Side-chain substitutions in a minibinder against an XRE-family regulator

The target is a bacterial DNA-binding transcriptional regulator of the XRE family.

Target sequence: MTRLGEYLQARSINKSEVARKTGLSKPRVSELTINPTAKLRVEELYLIALAIGVKPGELLEYVCEGVKLVEQK

Starting minibinder: MSLKEIKEMIKENMKGLAEIKEAIEEGLIDAEELYEMLVEALEMLAEAVEEKEKKGGKSLSLGMTEEDIADFALAASRIVEKALKAVKKAKS

Modelled complex:
């Protein structure tokens, strides 16, 4: 499950409603929530944030926090 | 927050991203996905600001308000700052 998938699940958000409100297809929304190799576009992130009623910046920070930062000593 | 202030924030964050990209290329941090997402965000913000200045406040295809532009710019700035701290720690 992707960071986006975790966010939506934690808020009990209906993926079909996300698709309807964003204009994204149901398969695209499903892919973005399940497939870790799917590339979430920033435009898609913005539209999803509006659809679920959260600040776009809040969703951006949540998704980005799961991205790896590896320090090399 | 004014459009001028947002433009300056975008410029500063682009400088930060260049440093982050350099650190990725040097193998100091693994942040390629983060880098790509932040570049997209700053490019989208730059386009949104330009459209507001040109057409009196109407965003392009996304219809971003000045409030949402400011919110998104502040979020991107916080993420860039966090990544720069990781770069600084990796160099120490």
């Amino acid at each position: 499950m992707t960071r986006l998938g975790e966010y939506l699940q934690a808020r009990s958000i209906n993926k079909s409603e996300v698709a309807r409100k964003t204009g994204l297809s149901k398969p695209r929304v499903s892919e973005l929530t399940i497939n870790p190799t799917a590339k979430l576009r920033v435009e898609e992130l913005y539209l999803i944030a509006l659809a679920i009623g959260v600040k776009p910046g809040e969703l951006l920070e949540y998704v980005c926090e799961g991205v790896k930062l590896v320090e090399q000593k | 927050m004014s459009l001028k202030e947002i433009k300056e924030m975008i410029k500063e964050n682009m400088k930060g991203l260049a440093e982050i990209k350099e650190a990725i290329e040097e193998g100091l941090i693994d942040a390629e996905e983060l880098y790509e997402m932040l570049v997209e965000a700053l490019e989208m913000l730059a386009e949104a600001v330009e459209e507001k200045e040109k057409k009196g406040g109407k965003s392009l295809s996304l219809g971003m308000t000045e409030e949402d532009i400011a919110d998104f710019a502040l979020a991107a700035s916080r993420i860039v700052e966090k990544a720069l701290k990781a770069v600084k720690k990796a160099k120490s």

All structures and binding outcomes described here are computed predictions, without experimental support.

The first trial makes the substitution Glu36Gln in the binder's second helix, where the glutamate forms a salt bridge with target Lys39. Predicted binding strength stays about the same. Gln36 has no lasting contact with the target, which suggests that the salt bridge contributes little. The starting design remains the baseline, the best design so far and the one on which the next trial is built.

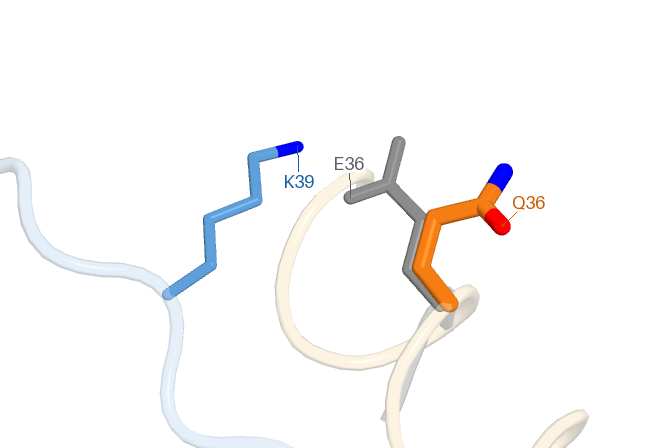
Glu36Gln beside target Lys39, with the old side chain in gray, the new one in orange and the target in blue. Each close-up shows one of several predicted models, with close polar atoms joined by dashes; the text follows the consensus of the predictions, so the two can differ.

The second trial introduces Ala41Pro in the same helix, at an alanine resting against target Val42. With proline in place, the binder is predicted to bind far worse. Pro41 still meets Val42, but binder Met37 loses target Leu40 and Leu60, and binder Glu40 loses its hydrogen bond to the Val42 backbone. Proline cannot donate a helical hydrogen bond, so it probably distorts the helix that positions these neighbours.

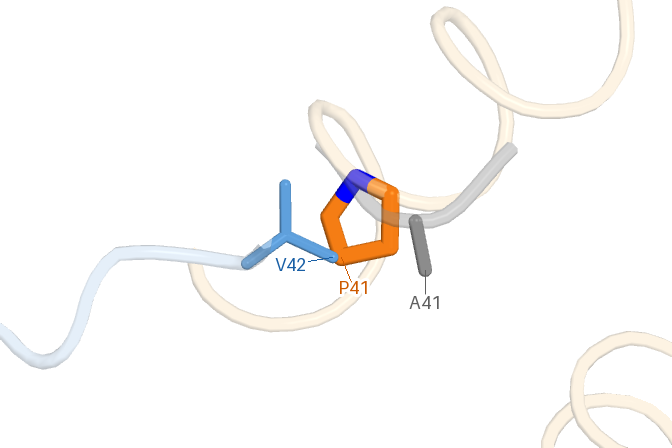
Ala41Pro beside target Val42.

The third trial pairs Met37Phe with Ala86Val. Met37 lies against target Leu40, Leu60, Val63 and Cys64, while Ala86, in the third helix, only grazes target Leu69. The variant is predicted to be a better binder than the baseline. Phe37 trades target Val63 for Val42 and Leu45, and Val86 meets target Leu69 and Glu71, although binder Glu36 loses its salt bridge. Both side chains plausibly bury more nonpolar surface, but their contributions cannot be separated. Both are carried into the new baseline.

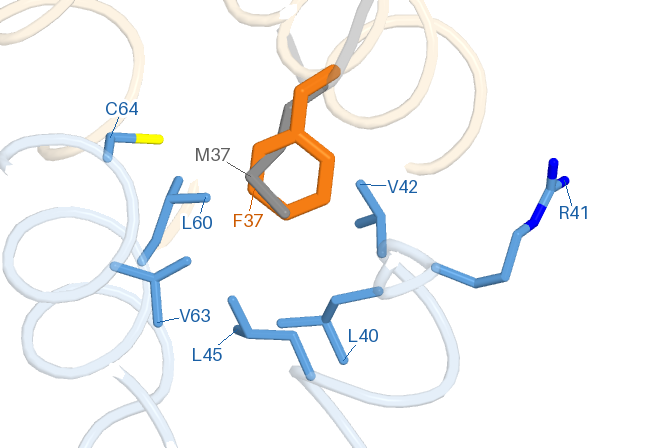
Met37Phe among target Leu40, Val42, Leu45, Leu60, Val63 and Cys64.

The fourth trial tests Ala75Leu in the third helix, where the alanine sits against target Gly57 and Glu61. The computed effect on binding is a large reduction. Leu75 touches only Gly57, and binder loop residues Leu28 and Asp30 lose their backbone hydrogen bonds to target Gln72 and Val70. A glycine lets another helix approach closely, and a bulky residue opposite it probably pushes the two proteins apart.

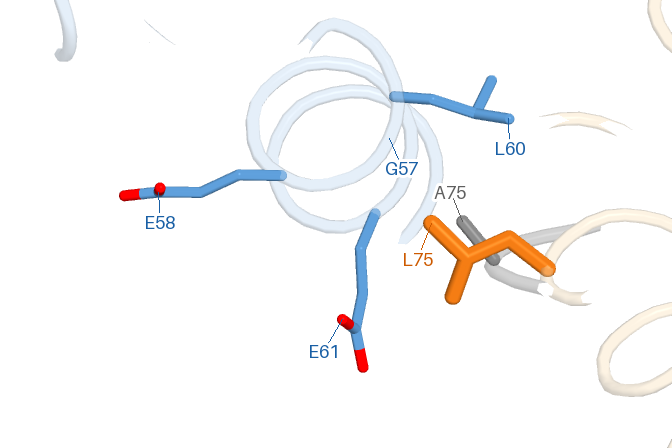
Ala75Leu opposite target Gly57, Glu58, Leu60 and Glu61.

The fifth trial combines Asp68Leu and Asp71Thr in the third helix. Asp68 hydrogen-bonds to target Tyr46 and touches Pro56, while Asp71 lies against target Lys55 and hydrogen-bonds to the backbone of Gly57. Grafting the pair onto the baseline greatly loosens its predicted grip. The variant cannot be placed reliably on the target, so its contacts are unknown. One or both aspartates may serve as polar anchors, with hydrogen bonds that orient the helix.

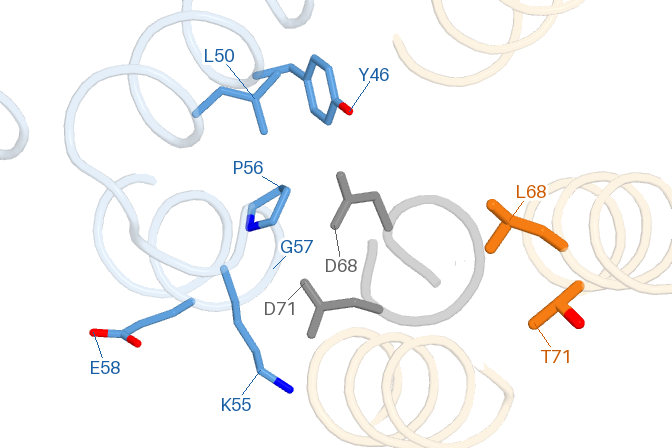
Asp68Leu and Asp71Thr, laid onto the baseline pose, near target Tyr46, Lys55, Pro56 and Gly57.

The sixth trial brings together Ile29Leu, Glu33Arg, Leu62Tyr and Ala75Glu. On the target, Ile29 brushes the stretch from Leu69 to Gln72, Glu33 touches Val67, the loop residue Leu62 covers Glu43, Tyr46 and Leu47, and Ala75 meets Gly57 and Glu61. This form is predicted to perform far worse than the baseline. Leu29 settles against target Val67 and Leu69, but Arg33 makes only a glancing contact, Tyr62 keeps only target Glu43, and Glu75 lies against target Lys55 and Gly57. The backbone bonds of binder Leu28 and Asp30 vanish, as with Ala75Leu, so crowding at position 75 is one plausible cause.

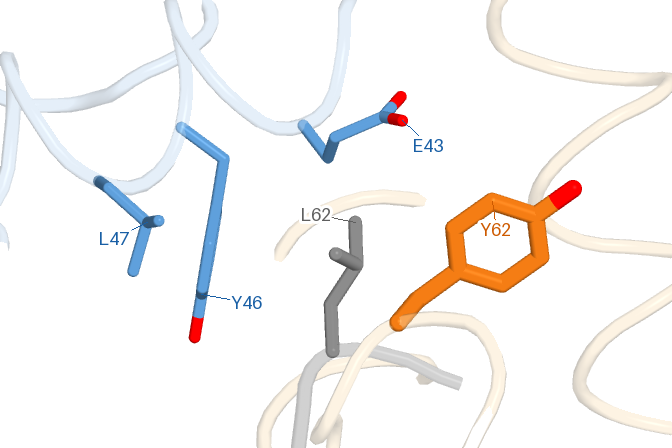
Leu62Tyr near target Glu43, Tyr46 and Leu47.

The seventh trial makes Phe37Leu, Ala41His, Glu47Lys and Arg78Lys. Phe37 spans the target's hydrophobic patch, Ala41 touches target Val42, Glu47 has no steady partner on the target, and Arg78 forms a salt bridge with target Glu61. Predicted binding strength falls sharply. Leu37 retains only target Cys64, His41 meets target Val42 and Leu60, Lys47 stays unengaged, and Lys78 keeps the bridge. Loss of the ring's broad coverage is a likely contributor, though no substitution is isolated.

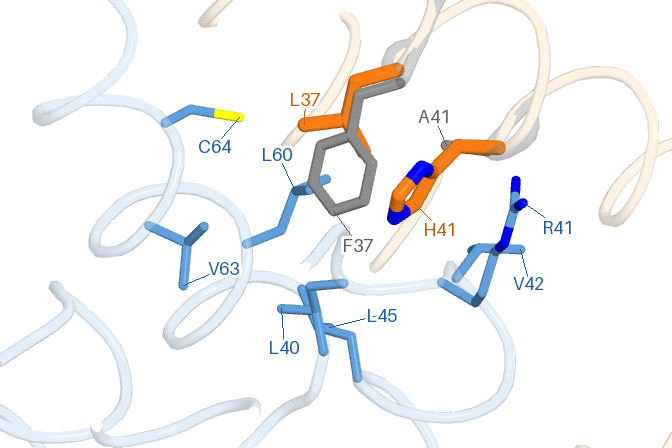
Phe37Leu and Ala41His among target Leu40, Val42, Leu45, Leu60 and Cys64.

The eighth trial pairs Gly27Gln, at a loop residue that skims target Gln72, with Ala41Leu, opposite target Val42. With both in place, the binder is expected to bind about as well as the baseline. Gln27 remains marginal, and Leu41 adds target Leu60, while binder Glu40 loses its hydrogen bond to Val42 and binder Phe72 shifts from target Val42 to Tyr46. Gains and losses may cancel. Position 41 apparently has room for a larger, helix-compatible side chain, but neither substitution is kept.

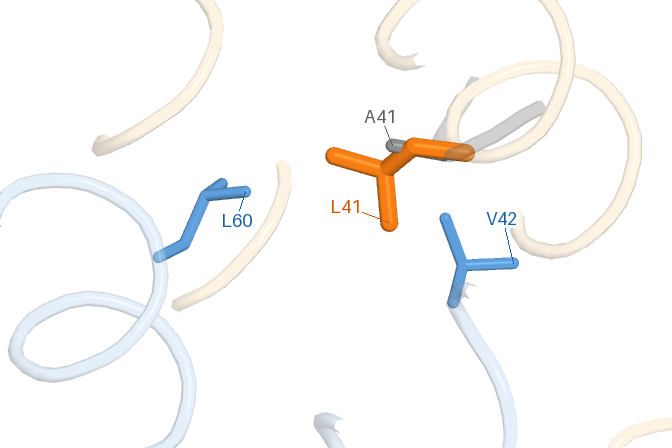
Ala41Leu beside target Val42 and Leu60.

The ninth trial reverses a charge with Glu40Lys. The glutamate lies against target Arg41 and Val42, forming a salt bridge with the former and a hydrogen bond with the backbone of the latter. The computed effect on binding is roughly neutral, and the baseline stands. Lys40 only brushes Val42, and binder Phe37 loses target Leu40. The contacts do not explain this tolerance, although polar interactions often gain little over those the same groups can make with water.

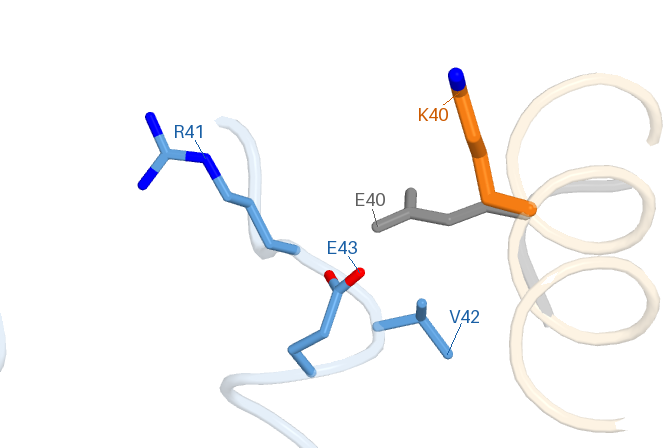
Glu40Lys near target Arg41, Val42 and Glu43.

The tenth trial tests Phe72Gln in the third helix, where the ring contacts target Val42, Leu45, Pro56 and Leu60. The substitution severely weakens the modelled grip on the target. No dependable bound arrangement emerges. A polar amide probably pays to shed its water here and finds little to bond with among these nonpolar side chains.

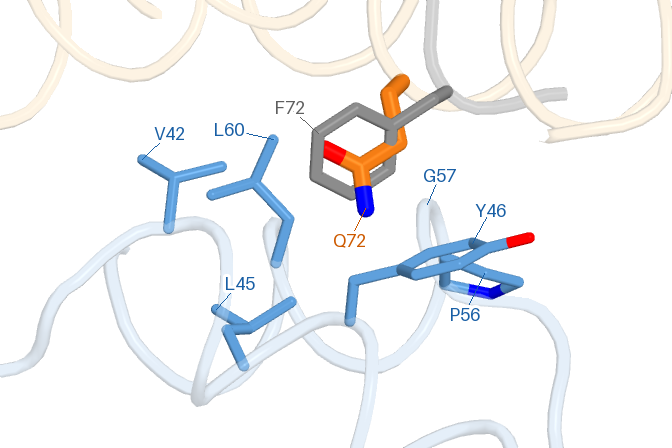
Phe72Gln among target Val42, Leu45, Pro56 and Leu60.

The eleventh trial combines Leu62Gln, Asp71Ala, Ala83Leu and Ala90Glu. On the target, Leu62 covers Glu43, Tyr46 and Leu47, binder Asp71 engages Lys55 and Gly57, Ala83 grazes Leu69, and Ala90 touches Glu71. This form is predicted to fare much worse than the baseline. None of the new residues holds a steady contact, and binder Leu34 and Val86 also lose some packing. The damage may be cumulative, since nonpolar contacts and a hydrogen bond disappear together.

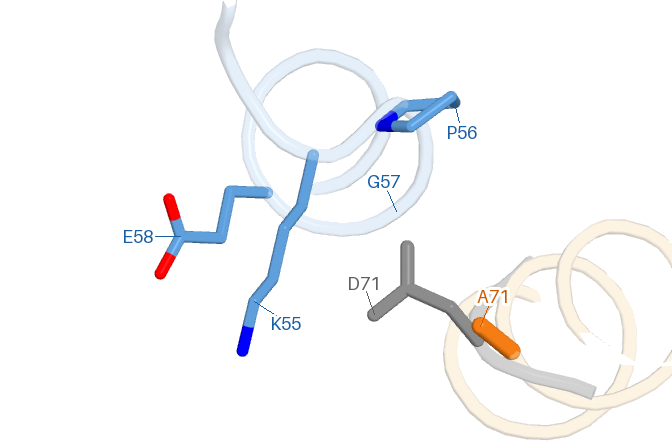
Asp71Ala near target Lys55, Pro56, Gly57 and Glu58.

The twelfth trial makes Asp71Lys alone, replacing the aspartate that adjoins target Lys55 and bonds to the Gly57 backbone. Predicted binding strength drops steeply. The variant has no trustworthy placement, so the reason must be inferred from the baseline. Target Gly57 lies at the start of a helix, where free backbone amides favor a short hydrogen-bond acceptor. Lysine cannot fill that role and would bring positive charge close to Lys55.

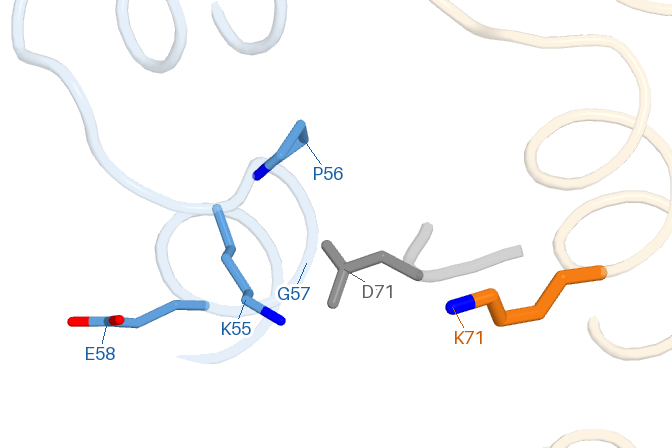
Asp71Lys, laid onto the baseline pose, near target Lys55, Pro56 and Gly57.

The thirteenth trial pairs Asp30Met with Phe72Tyr. Asp30 forms a salt bridge with target Lys68, touches Gln72 and shares a backbone hydrogen bond with Val70, while binder Phe72 occupies the hydrophobic patch. With both in place, the binder is predicted to bind far more poorly. Met30 keeps the backbone bond but loses Lys68. Tyr72 hydrogen-bonds to the backbone of target Val42, while binder Glu40 loses target Arg41 and binder Phe37 loses target Leu40. The added hydroxyl may disturb the patch, though the change at position 30 could also be responsible.

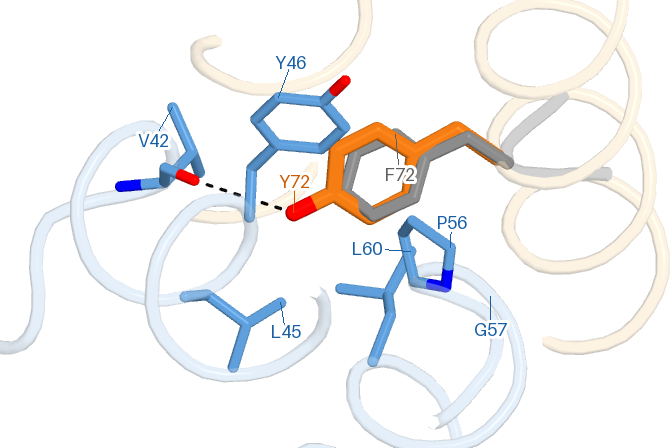
Phe72Tyr among target Val42, Leu45, Pro56 and Leu60.

The fourteenth trial tests Phe72Leu, again replacing the ring that meets target Val42, Leu45, Pro56 and Leu60. By prediction, the result is a better binder than the baseline. Leu72 touches only Pro56 and Leu60, so added contacts do not explain the gain. Leucine stays nonpolar, unlike glutamine or the tyrosine hydroxyl, and may fit beside binder Phe37 with less strain. This variant becomes the baseline.

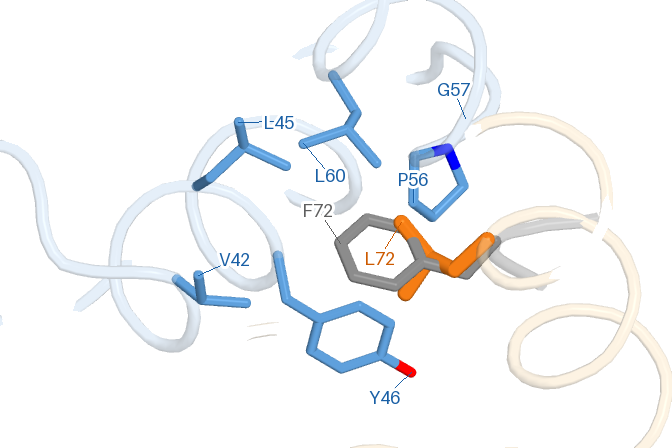
Phe72Leu among target Val42, Leu45, Pro56 and Leu60.

The fifteenth trial introduces Val39Ala, Ser59Glu, Ala73Leu and Glu81Arg, all at positions without lasting target contact. The computed effect on binding is an improvement. The new residues also stay off the target. Elsewhere, binder Asp30 engages target Lys68 and binder Glu33 meets target Val67, contacts also seen in an earlier baseline, while binder Arg78 loses some packing against target Glu61. The benefit is presumably indirect, perhaps through the binder's own fold or charge, and no single substitution can be credited. All four enter the baseline.

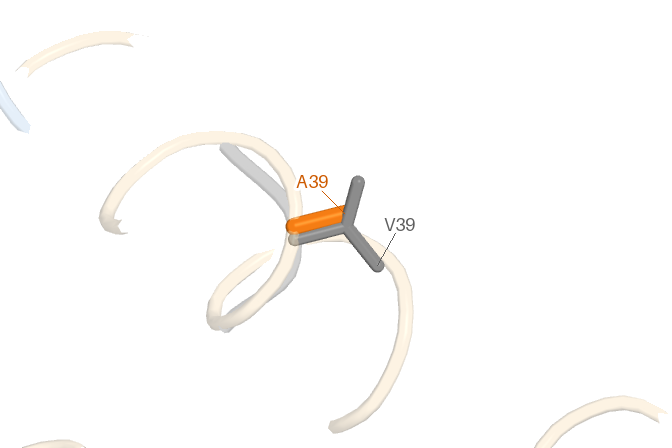
Val39Ala, with no target residue near enough to be drawn.

The sixteenth trial makes Arg78Lys alone, at the third-helix salt bridge to target Glu61. Grafting it onto the baseline loosens the predicted grip. Lys78 keeps the bridge, binder Leu62 and Ala90 gain contacts, and binder Glu33 loses target Val67, which offers no clear explanation. Arginine's longer reach and broader charged group may pair better with the glutamate.

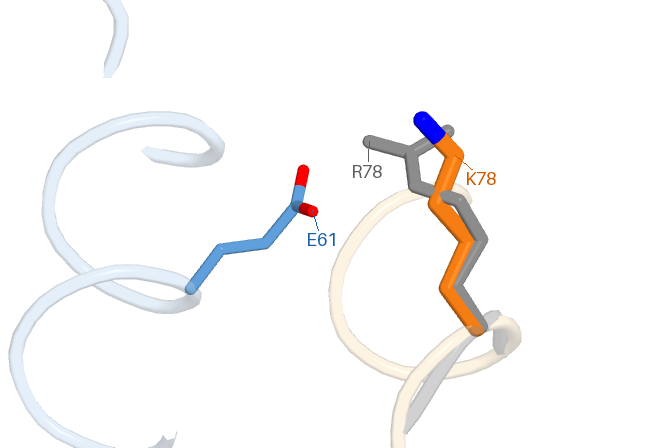
Arg78Lys beside target Glu61.

The seventeenth trial combines Ala31Val, Ala41Gly, Leu72Asn and Ala75Tyr. On the target, Ala31 touches Leu69, Ala41 touches Val42, Leu72 meets Pro56 and Leu60, and Ala75 meets Gly57 and Glu61. This form is predicted to perform far below the baseline. Its position on the target is too uncertain to assign contacts. Polarity at position 72 and bulk at 75 both echo earlier losses, and glycine may also weaken the second helix.

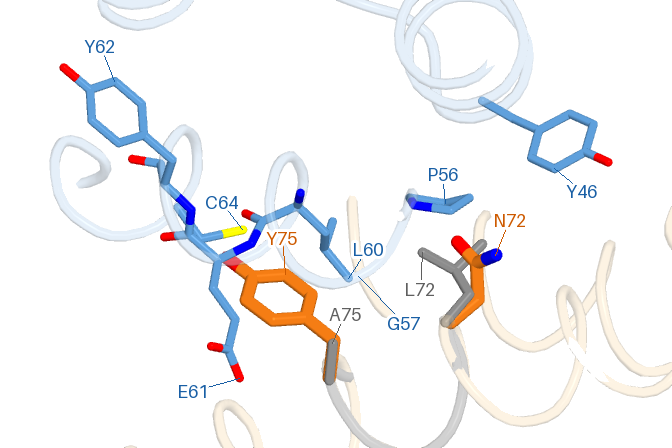
Ala75Tyr and Leu72Asn, laid onto the baseline pose, near target Pro56, Gly57, Leu60 and Glu61.

The best design overall is that of the fifteenth trial, carrying Met37Phe, Val39Ala, Ser59Glu, Phe72Leu, Ala73Leu, Glu81Arg and Ala86Val. Its interface is modelled with confidence, and it is predicted to bind far better than the starting design.

Final sequence: MSLKEIKEMIKENMKGLAEIKEAIEEGLIDAEELYEFLAEALEMLAEAVEEKEKKGGKELSLGMTEEDIADLLLAASRIVRKALKVVKKAKS

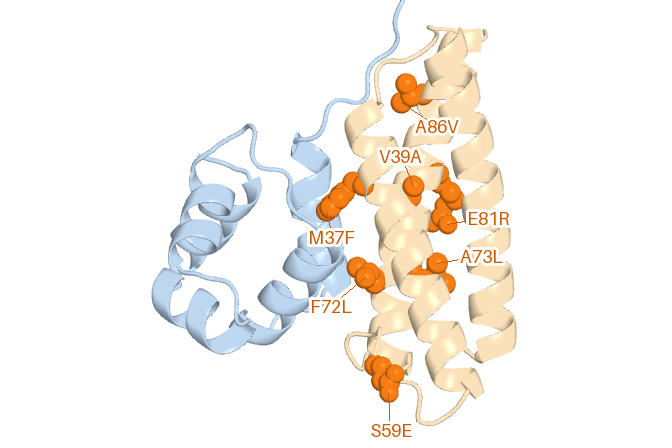
The final complex, with the target in pale blue, the binder in pale orange and the side chains that differ from the start as orange spheres.

The predictions favor a binder that covers the target's hydrophobic patch, around Val42, Leu45, Pro56, Leu60 and Cys64, with nonpolar side chains from two helices. Leucine is the best residue tried at binder position 72, and phenylalanine appears to suit 37, although that position never changes alone. Position 75 is best kept as small as alanine, opposite target Gly57. Around this core, the favored polar contacts are binder Asp71 with the Gly57 backbone, binder Arg78 with target Glu61 and, less directly tested, binder Asp68 with target Tyr46. The best design also keeps Leu62 against Tyr46 and holds the target's tail through backbone bonds from Leu28 and Asp30 and packing from Leu34 and Val86.

The predictions disfavor a polar side chain at binder position 72, bulk at 75, lysine at 71 or 78, and proline at 41. The salt bridges offered by binder Glu36 and Glu40 appear dispensable, so the priority is a closely fitting nonpolar core bordered by the polar anchors of the third helix.